# Fitting a minibinder to E. coli protein Q

How can a small helical binder cover exposed aromatic and aliphatic side chains while also accommodating the charges beside them? That is the problem posed by this site on putative antitermination protein Q from Escherichia coli. All structures and binding effects described here are computed, and none has been measured.

Target sequence: MRDIQMVLERWGAWAASGNTGVDYSPIAAGFKGLLPSTAKPRPACSDDDGLIIENCLTRLKKKKPDEYSLLVAHYLLRISKRQIARTRKKSEKAIRIEMQIAEGFIDGCLSMLGVRLEMDDWLPKKVKND

Starting binder, 64 residues: QKSAEDLIDDVKITYNDAKEMMEYLLEEAKKEGNEKEQKKVEEAMDKNYKNFIDALAEIKKKAQ

Predicted starting complex, target first:
């Protein structure tokens, strides 16, 4: 059972690092210092994993652009769910539910593609919830 | 394997997410009369815009 939250954390680090085909790092850097800066360092995924995850994210973007935006805000820009809720004038519960839907979409895409991520060999498998 | 158009779209969405958050922080600083925080956020918004424009230019350059 894949830990999709950990996968997306590693994607976010990779995307912010400037090693991608799209350099998000200047946008992320311009944001630095405006949020609580207690975020722990997180390891980036490999380039190969990043590109696979980007494919899934593009699919989400085309079907549910608001949910794609949520993943970018939280995992790439490192905005807390509480702060996203404030900014978008929604309850934190609503943001958590929408985030879980977006995460489930990406997890489903990865499962349907049948590809193995490099990180799947190294990350402990998550015990199934419920 | 993304087209330049897809890459530009992604950068726009990321920029807009950052901008929305900064606009919220700016309004909070204004409500509290916190001129120091207001100036800090305004400077970050200007830098973010410059970084956004530079990112778009880089994508266009690589697509040539």
């Amino acid at each position: 059972m894949r830990d999709i939250q950990m996968v997306l954390e590693r994607w976010g680090a990779w995307a912010a690092s400037g090693n991608t085909g799209v350099d998000y790092s200047p946008i992320a850097a311009g944001f630095k210092g405006l949020l609580p800066s207690t975020a722990k360092p997180r390891p980036a995924c490999s380039d190969d994993d990043g590109l696979i995850i980007e494919n899934c994210l593009t699919r989400l973007k085309k079907k549910k652009p608001d949910e794609y935006s949520l993943l970018v805000a939280h995992y790439l820009l490192r905005i807390s769910k509480r702060q996203i809720a404030r900014t978008r004038k929604k309850s934190e519960k609503a943001i958590r539910i929408e985030m879980q839907i977006a995460e489930g979409f990406i997890d489903g895409c990865l499962s349907m593609l049948g590809v193995r991520l490099e990180m799947d060999d190294w990350l402990p498998k998550k015990v199934k919830n419920d | 394997q993304k087209s330049a158009e897809d890459l530009i779209d992604d950068v726009k969405i990321t920029y807009n997410d950052a901008k929305e958050m900064m606009e919220y922080l700016l309004e909070e600083a204004k409500k509290e009369g916190n001129e120091k925080e207001q100036k800090k956020v305004e400077e970050a918004m200007d830098k973010n815009y410059k970084n956004f424009i530079d990112a778009l230019a880089e994508i266009k350059k690589k697509a040539q």

The binder's first helix runs from target Glu54 and Lys61, past Tyr68 and Phe31, to Arg86 and Arg88. Its second helix meets target Pro26 and Leu34. Each mutant carries swaps in the binder and is compared with the running best, initially the starting design. Swaps are carried forward only where stated.

## Mutant 1

Problem: Binder Tyr24, in the first helix, rests against target Arg86 and Thr87. What does changing tyrosine 24 to phenylalanine do?

Solution: The predicted effect is neutral. Phenylalanine keeps the same partners, so the hydroxyl appears dispensable.

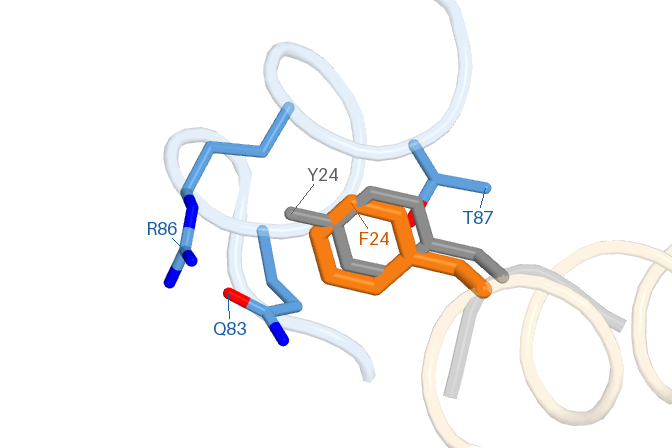
Tyrosine 24 to phenylalanine by target Gln83, Arg86 and Thr87, with the old side chain gray, the new one orange and target residues blue. Each close-up shows one of several predicted models, with close polar atoms joined by dashes; the text counts only contacts that most of the models share.

## Mutant 2

Problem: Binder Met22 contacts target Phe31 and Leu34, and binder Tyr24 still meets target Arg86 and Thr87. What follows from methionine 22 to histidine plus tyrosine 24 to phenylalanine?

Solution: The modelled interface improves, and both swaps enter the running best. His22 leaves target Leu34 but keeps Phe31 and hydrogen-bonds to the Gly30 backbone. Phe24 keeps its partners and was neutral alone, so the histidine and its new bond probably explain the gain.

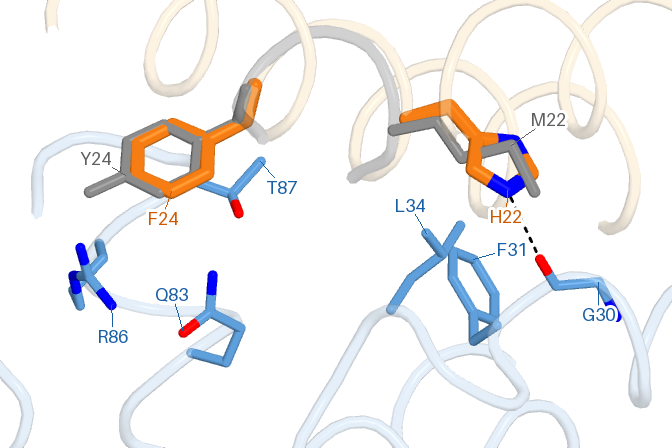
Methionine 22 to histidine and tyrosine 24 to phenylalanine, near target Gly30, Phe31, Arg86 and Thr87.

## Mutant 3

Problem: Binder Asp17 hydrogen-bonds to target Ser69, touches Ala73 and forms a salt bridge with Arg88. Binder Leu25 meets target Leu35. How does aspartate 17 to serine with leucine 25 to histidine fare?

Solution: The pair is predicted to diminish binding sharply. Ser17 only skims the target, and His25 merely brushes target Leu34. Lost packing is a plausible cause, but neither swap is isolated.

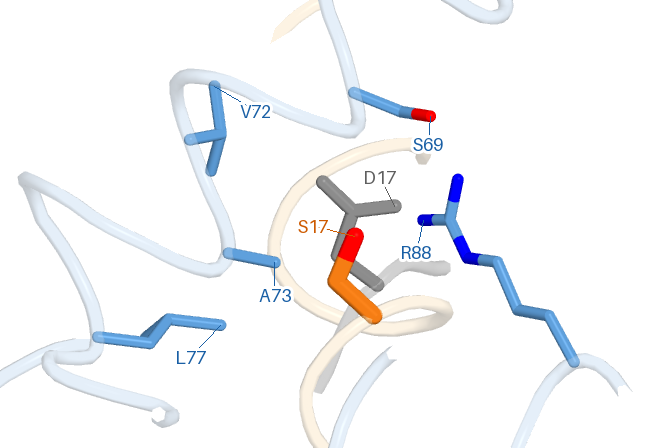
Aspartate 17 to serine, near target Ser69, Ala73 and Arg88.

## Mutant 4

Problem: Binder Met21 lies among target Phe31, Leu35, Ile79, Gln83 and Thr87. What comes of methionine 21 to isoleucine?

Solution: This swap is predicted to boost binding and joins the running best. Ile21 keeps these partners except Leu35. Contacts alone do not explain the gain, though a stiffer, beta-branched side chain may fit with less loss of freedom.

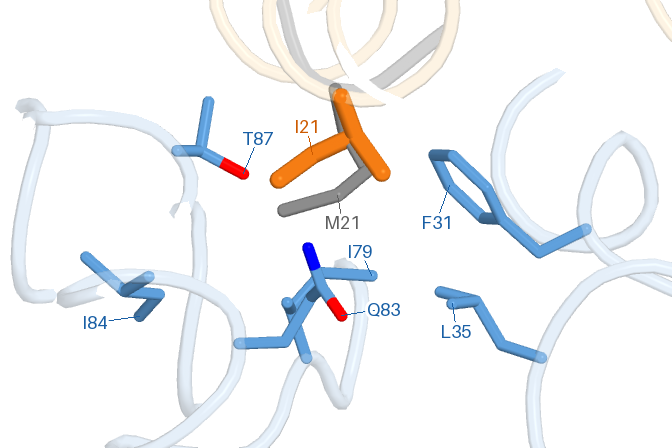
Methionine 21 to isoleucine, among target Phe31, Ile79, Gln83 and Thr87.

## Mutant 5

Problem: In the second helix, binder Asn51 touches target Pro26. What is the effect of asparagine 51 to alanine?

Solution: The modelled interface holds steady. Alanine still reaches the proline, suggesting that the amide adds little.

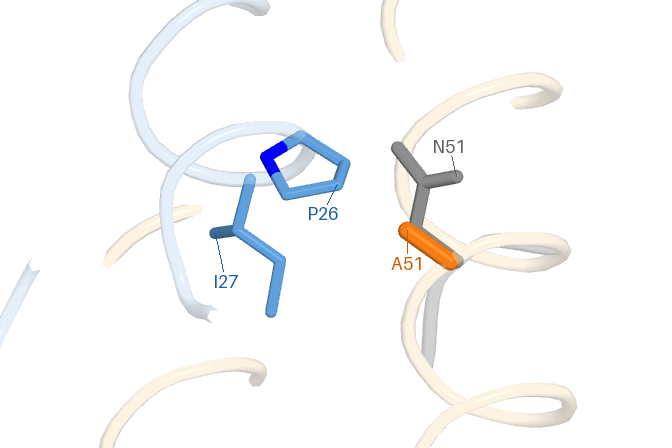
Asparagine 51 to alanine, beside target Pro26 and Ile27.

## Mutant 6

Problem: Binder Asp10 pairs with target Lys61 and hydrogen-bonds to Tyr68, despite nearby Glu54. Binder Thr14 nestles against target Tyr24, Val72 and Leu77. What about aspartate 10 to leucine with threonine 14 to leucine?

Solution: The modelled interface deteriorates severely, leaving no reliable placement for the binder. Leucine cannot make aspartate's polar bonds and might crowd position 14. Either swap could be responsible.

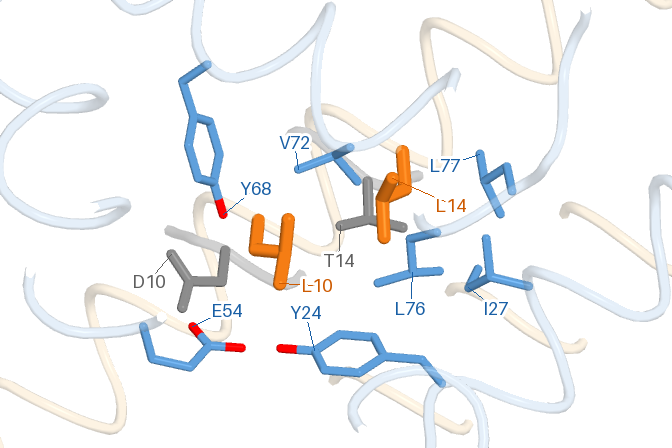
Aspartate 10 to leucine and threonine 14 to leucine, near target Tyr24, Glu54, Tyr68 and Val72.

## Mutant 7

Problem: Binder Asp6 makes a backbone hydrogen bond with target Lys61, while binder Ile13 lies against target Lys61, Tyr68 and Ser69. What results from aspartate 6 to asparagine plus isoleucine 13 to lysine?

Solution: The predicted effect is strongly negative, and the binding geometry becomes uncertain. Together the swaps make the binder more positive near target Lys61, which may repel it, but their shares are unknown.

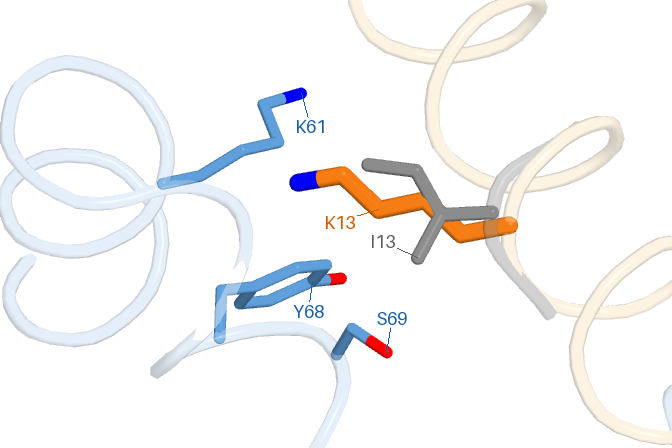
Isoleucine 13 to lysine, overlaid on the earlier pose by target Lys61, Tyr68 and Ser69.

## Mutant 8

Problem: Binder Asp9 now only grazes target Lys61, and binder Phe24 covers target Arg86 and Thr87. What happens with aspartate 9 to glycine and phenylalanine 24 to arginine?

Solution: Predicted binding diminishes greatly, with no dependable arrangement of the chains. Glycine could loosen the helix, and the arginine could repel the target's arginines.

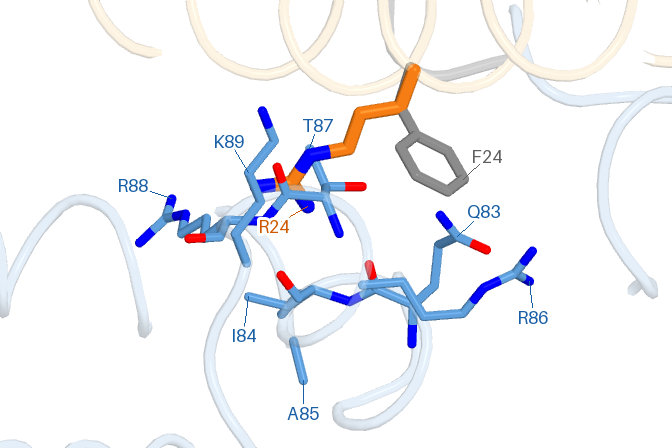
Phenylalanine 24 to arginine, overlaid on the earlier pose by target Arg86, Thr87 and Arg88.

## Mutant 9

Problem: With the ring of binder Phe24 against target Arg86 and Thr87, what does phenylalanine 24 to histidine do?

Solution: The modelled interface deteriorates markedly. His24 keeps target Arg86 but loses Thr87, and binder Asp10 loses its bond to target Tyr68. A smaller, more polar ring probably covers this surface less well.

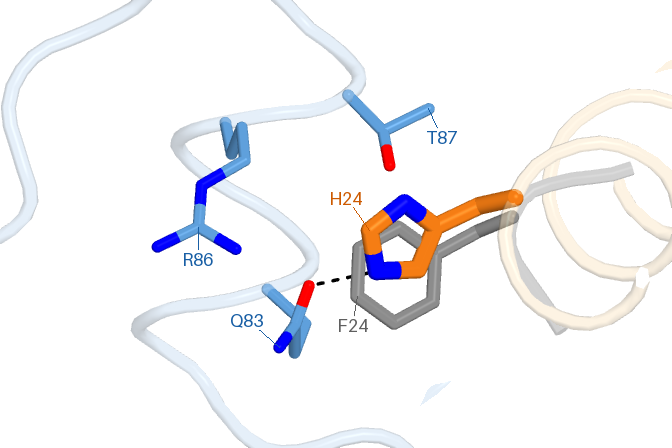
Phenylalanine 24 to histidine, superimposed near target Gln83, Arg86 and Thr87.

## Mutant 10

Problem: Binder Asp9 sits at the edge of target Lys61's reach. How does aspartate 9 to glutamine fare?

Solution: Predicted binding is essentially unchanged. Gln9 leans on the lysine and hydrogen-bonds to it, but the lost negative charge may offset this. Binder Lys2 also comes close to that like-charged residue.

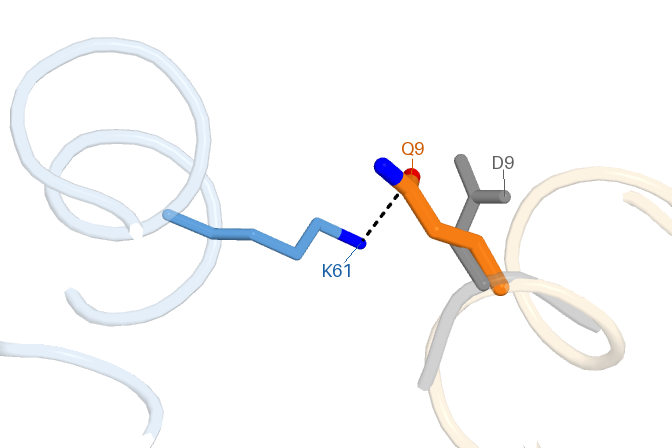
Aspartate 9 to glutamine, beside target Lys61.

## Mutant 11

Problem: Binder Glu37, in the second helix, lightly brushes target Leu34. What follows from glutamate 37 to isoleucine?

Solution: The swap is predicted to diminish binding steeply, and the binder's position becomes doubtful. So faint an original contact does not explain this. Perhaps this exposed position needs a polar side chain.

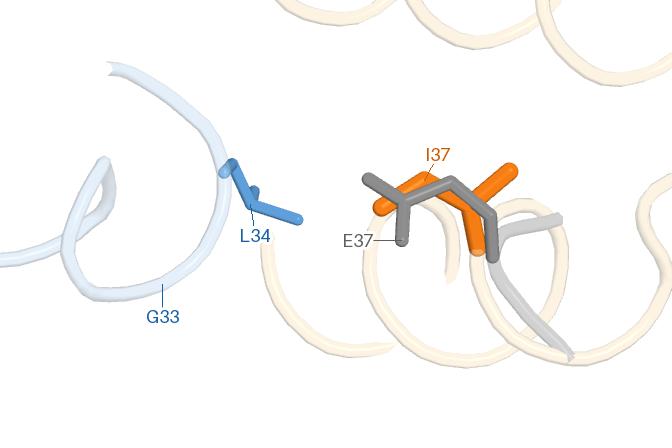
Glutamate 37 to isoleucine, overlaid on the earlier pose by target Gly33 and Leu34.

## Mutant 12

Problem: Binder Ile13 contacts target Lys61, Tyr68 and Ser69, and binder Glu37 skims target Leu34. What comes of isoleucine 13 to valine with glutamate 37 to glutamine?

Solution: The predicted effect is negligible. Val13 loses target Lys61 but keeps Tyr68 and Ser69, while Gln37 remains peripheral. Both swaps preserve much of the original chemistry, which may explain the tolerance.

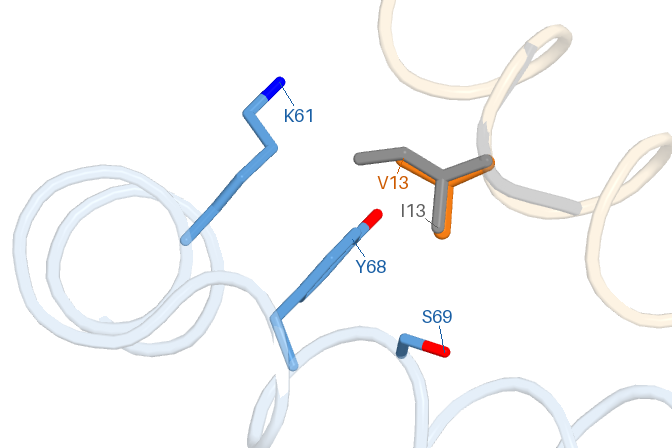
Isoleucine 13 to valine, near target Lys61, Tyr68 and Ser69.

## Mutant 13

Problem: Binder Ile21 touches target Phe31, Ile79, Gln83 and Thr87. What is the effect of isoleucine 21 to leucine?

Solution: The modelled interface deteriorates badly. Leu21 retains only target Phe31, and binder His22 loses its bond to target Gly30. As the side chains are isomers, shape is the likely cause.

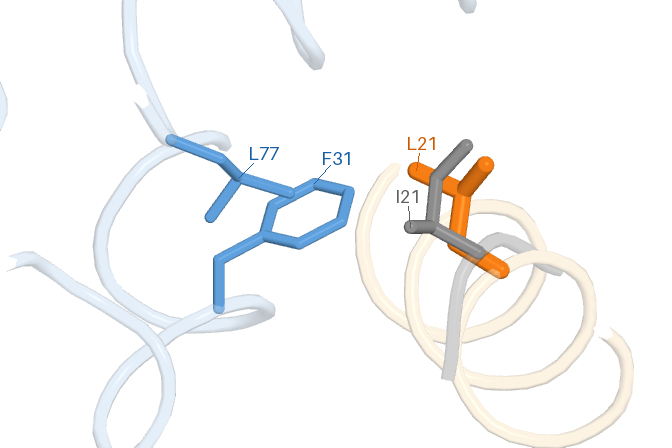
Isoleucine 21 to leucine, superimposed near target Phe31 and Leu77.

## Mutant 14

Problem: Binder Thr14 meets target Tyr24, Val72 and Leu77, while binder Glu37 lies just by target Leu34. What results from threonine 14 to valine plus glutamate 37 to leucine?

Solution: The predicted effect is heavily negative. Val14 now touches target Met112, and Leu37 grazes target Asp48, Leu51 and Ile52, implying that the binder has moved. The result echoes isoleucine at 37, but valine's part cannot be separated.

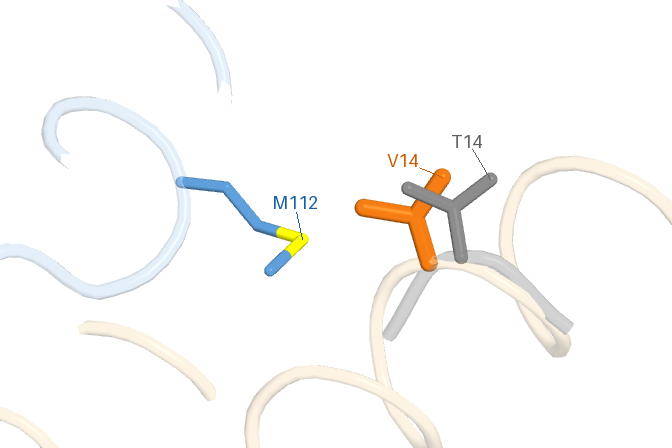
Threonine 14 to valine, superimposed near target Met112.

## Mutant 15

Problem: Binder Asp17 engages target Ser69, Ala73 and Arg88, and binder Ile21 engages target Phe31, Ile79, Gln83 and Thr87. What about aspartate 17 to valine with isoleucine 21 to tyrosine?

Solution: The modelled interface neither improves nor deteriorates appreciably. Val17 gives up the polar bonds but lies against target Ser69, Ala73 and Leu77. Tyr21 keeps target Ile79 and Gln83, while binder His22 loses its backbone partner. New packing may offset the losses, so the salt bridge seems replaceable in this combination.

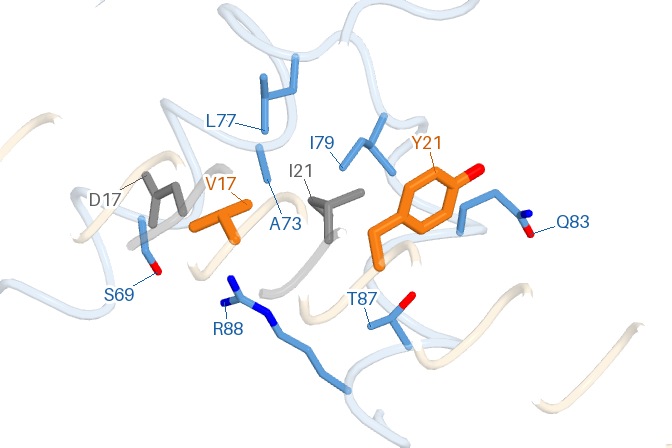
Aspartate 17 to valine and isoleucine 21 to tyrosine, near target Ser69, Ala73, Leu77, Ile79 and Gln83.

## Mutant 16

Problem: Near the end of the second helix, binder Lys62 makes glancing contact with target Gly21. What does lysine 62 to isoleucine do?

Solution: Predicted binding diminishes drastically. The binder shifts, and Ile62 finds no lasting partner. The contacts offer no clear explanation.

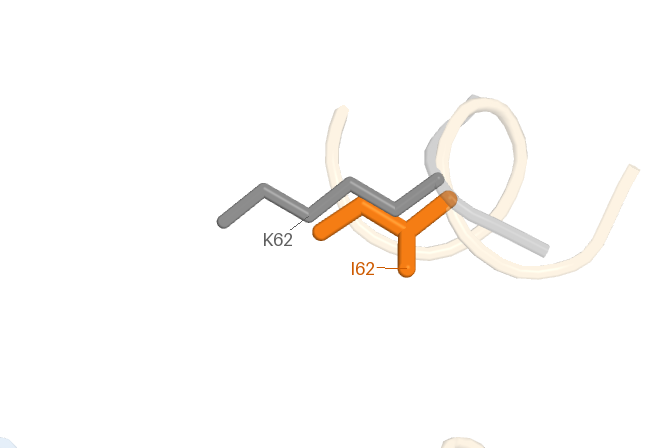
Lysine 62 to isoleucine, superimposed, with no target residue close enough to draw.

## Mutant 17

Problem: Binder Ile13 rests on target Lys61, Tyr68 and Ser69, and binder Phe24 on target Arg86 and Thr87. How does isoleucine 13 to aspartate with phenylalanine 24 to glutamate fare?

Solution: The predicted effect is severely negative, with no trustworthy model of the complex. Although both acids could pair with nearby positive charges, lost nonpolar packing at either position may matter more.

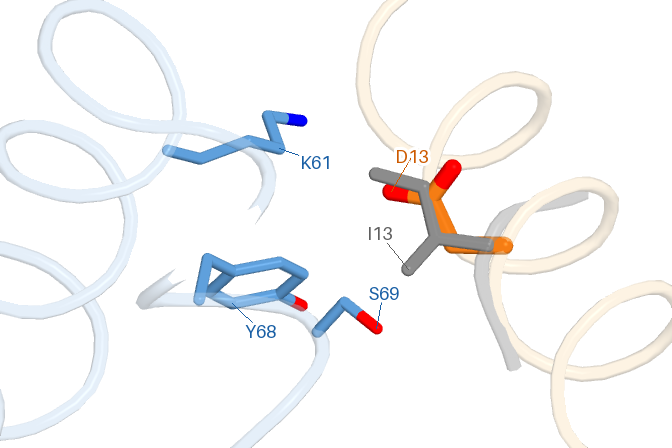
Isoleucine 13 to aspartate, overlaid on the earlier pose by target Lys61, Tyr68 and Ser69.

## Mutant 18

Problem: Binder Phe24 sits over target Arg86 and Thr87. What follows from phenylalanine 24 to glutamine?

Solution: The modelled interface deteriorates sharply, and the binder cannot be placed with confidence. Together with histidine, this suggests that a large aromatic face matters here.

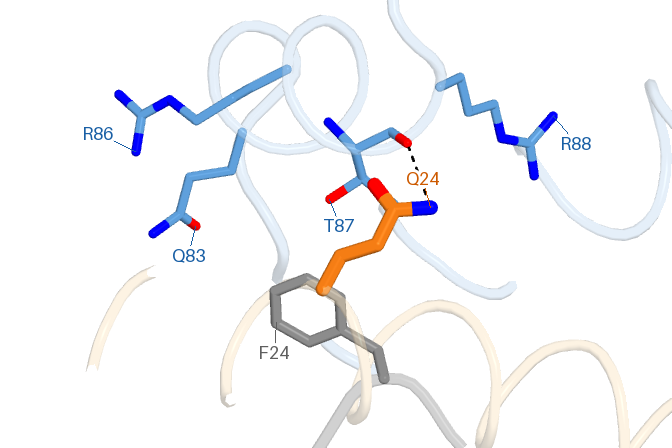
Phenylalanine 24 to glutamine, near target Arg86, Thr87 and Arg88.

## Mutant 19

Problem: Binder Glu37 just reaches target Leu34. What comes of glutamate 37 to arginine?

Solution: The predicted effect is about nil, although Arg37 lies along the leucine and hydrogen-bonds to its backbone. Glutamate, glutamine and arginine are all tolerated, so polarity seems to count more than charge.

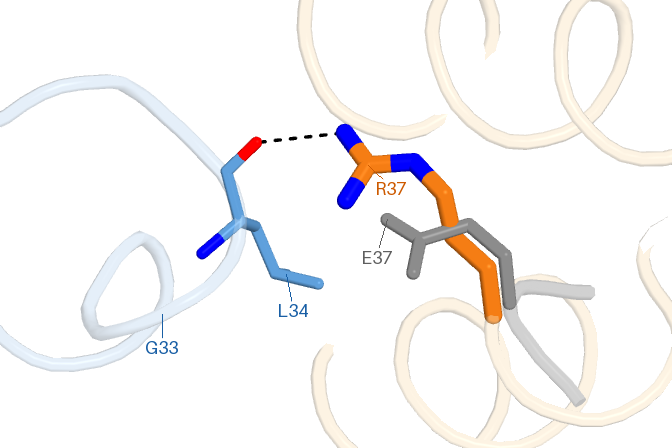
Glutamate 37 to arginine, beside target Gly33 and Leu34.

## What this target wants

The overall best is mutant 4, combining methionine 21 to isoleucine, methionine 22 to histidine and tyrosine 24 to phenylalanine. It is predicted to bind better than the starting design, and its interface is modelled with confidence.

Final sequence: QKSAEDLIDDVKITYNDAKEIHEFLLEEAKKEGNEKEQKKVEEAMDKNYKNFIDALAEIKKKAQ

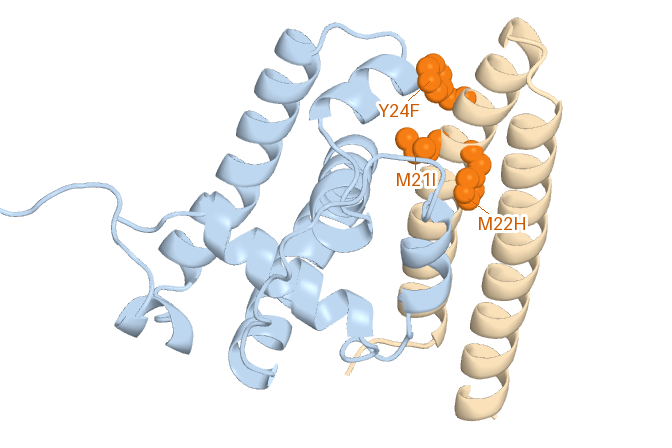
The final complex, with the target pale blue, the binder pale orange and the changed side chains as orange spheres.

The first helix carries most of the interface. The predictions favor isoleucine at binder position 21, between target Phe31 and Ile79, histidine at 22, reaching the target's Gly30 backbone, and phenylalanine or tyrosine at 24, against target Arg86 and Thr87.

Evidence from paired swaps is less certain, but supports keeping binder Asp10 by target Lys61, Thr14 by target Val72, and a branched nonpolar residue at 13 against target Tyr68. Binder position 17 accepts aspartate or, alongside Tyr21, valine.

The predictions argue against leucine at binder position 21, small polar rings or polar chains at 24, and aliphatic replacements at the peripheral positions 37 and 62. Extra hydrogen bonds from positions 9 and 37 bring no predicted gain.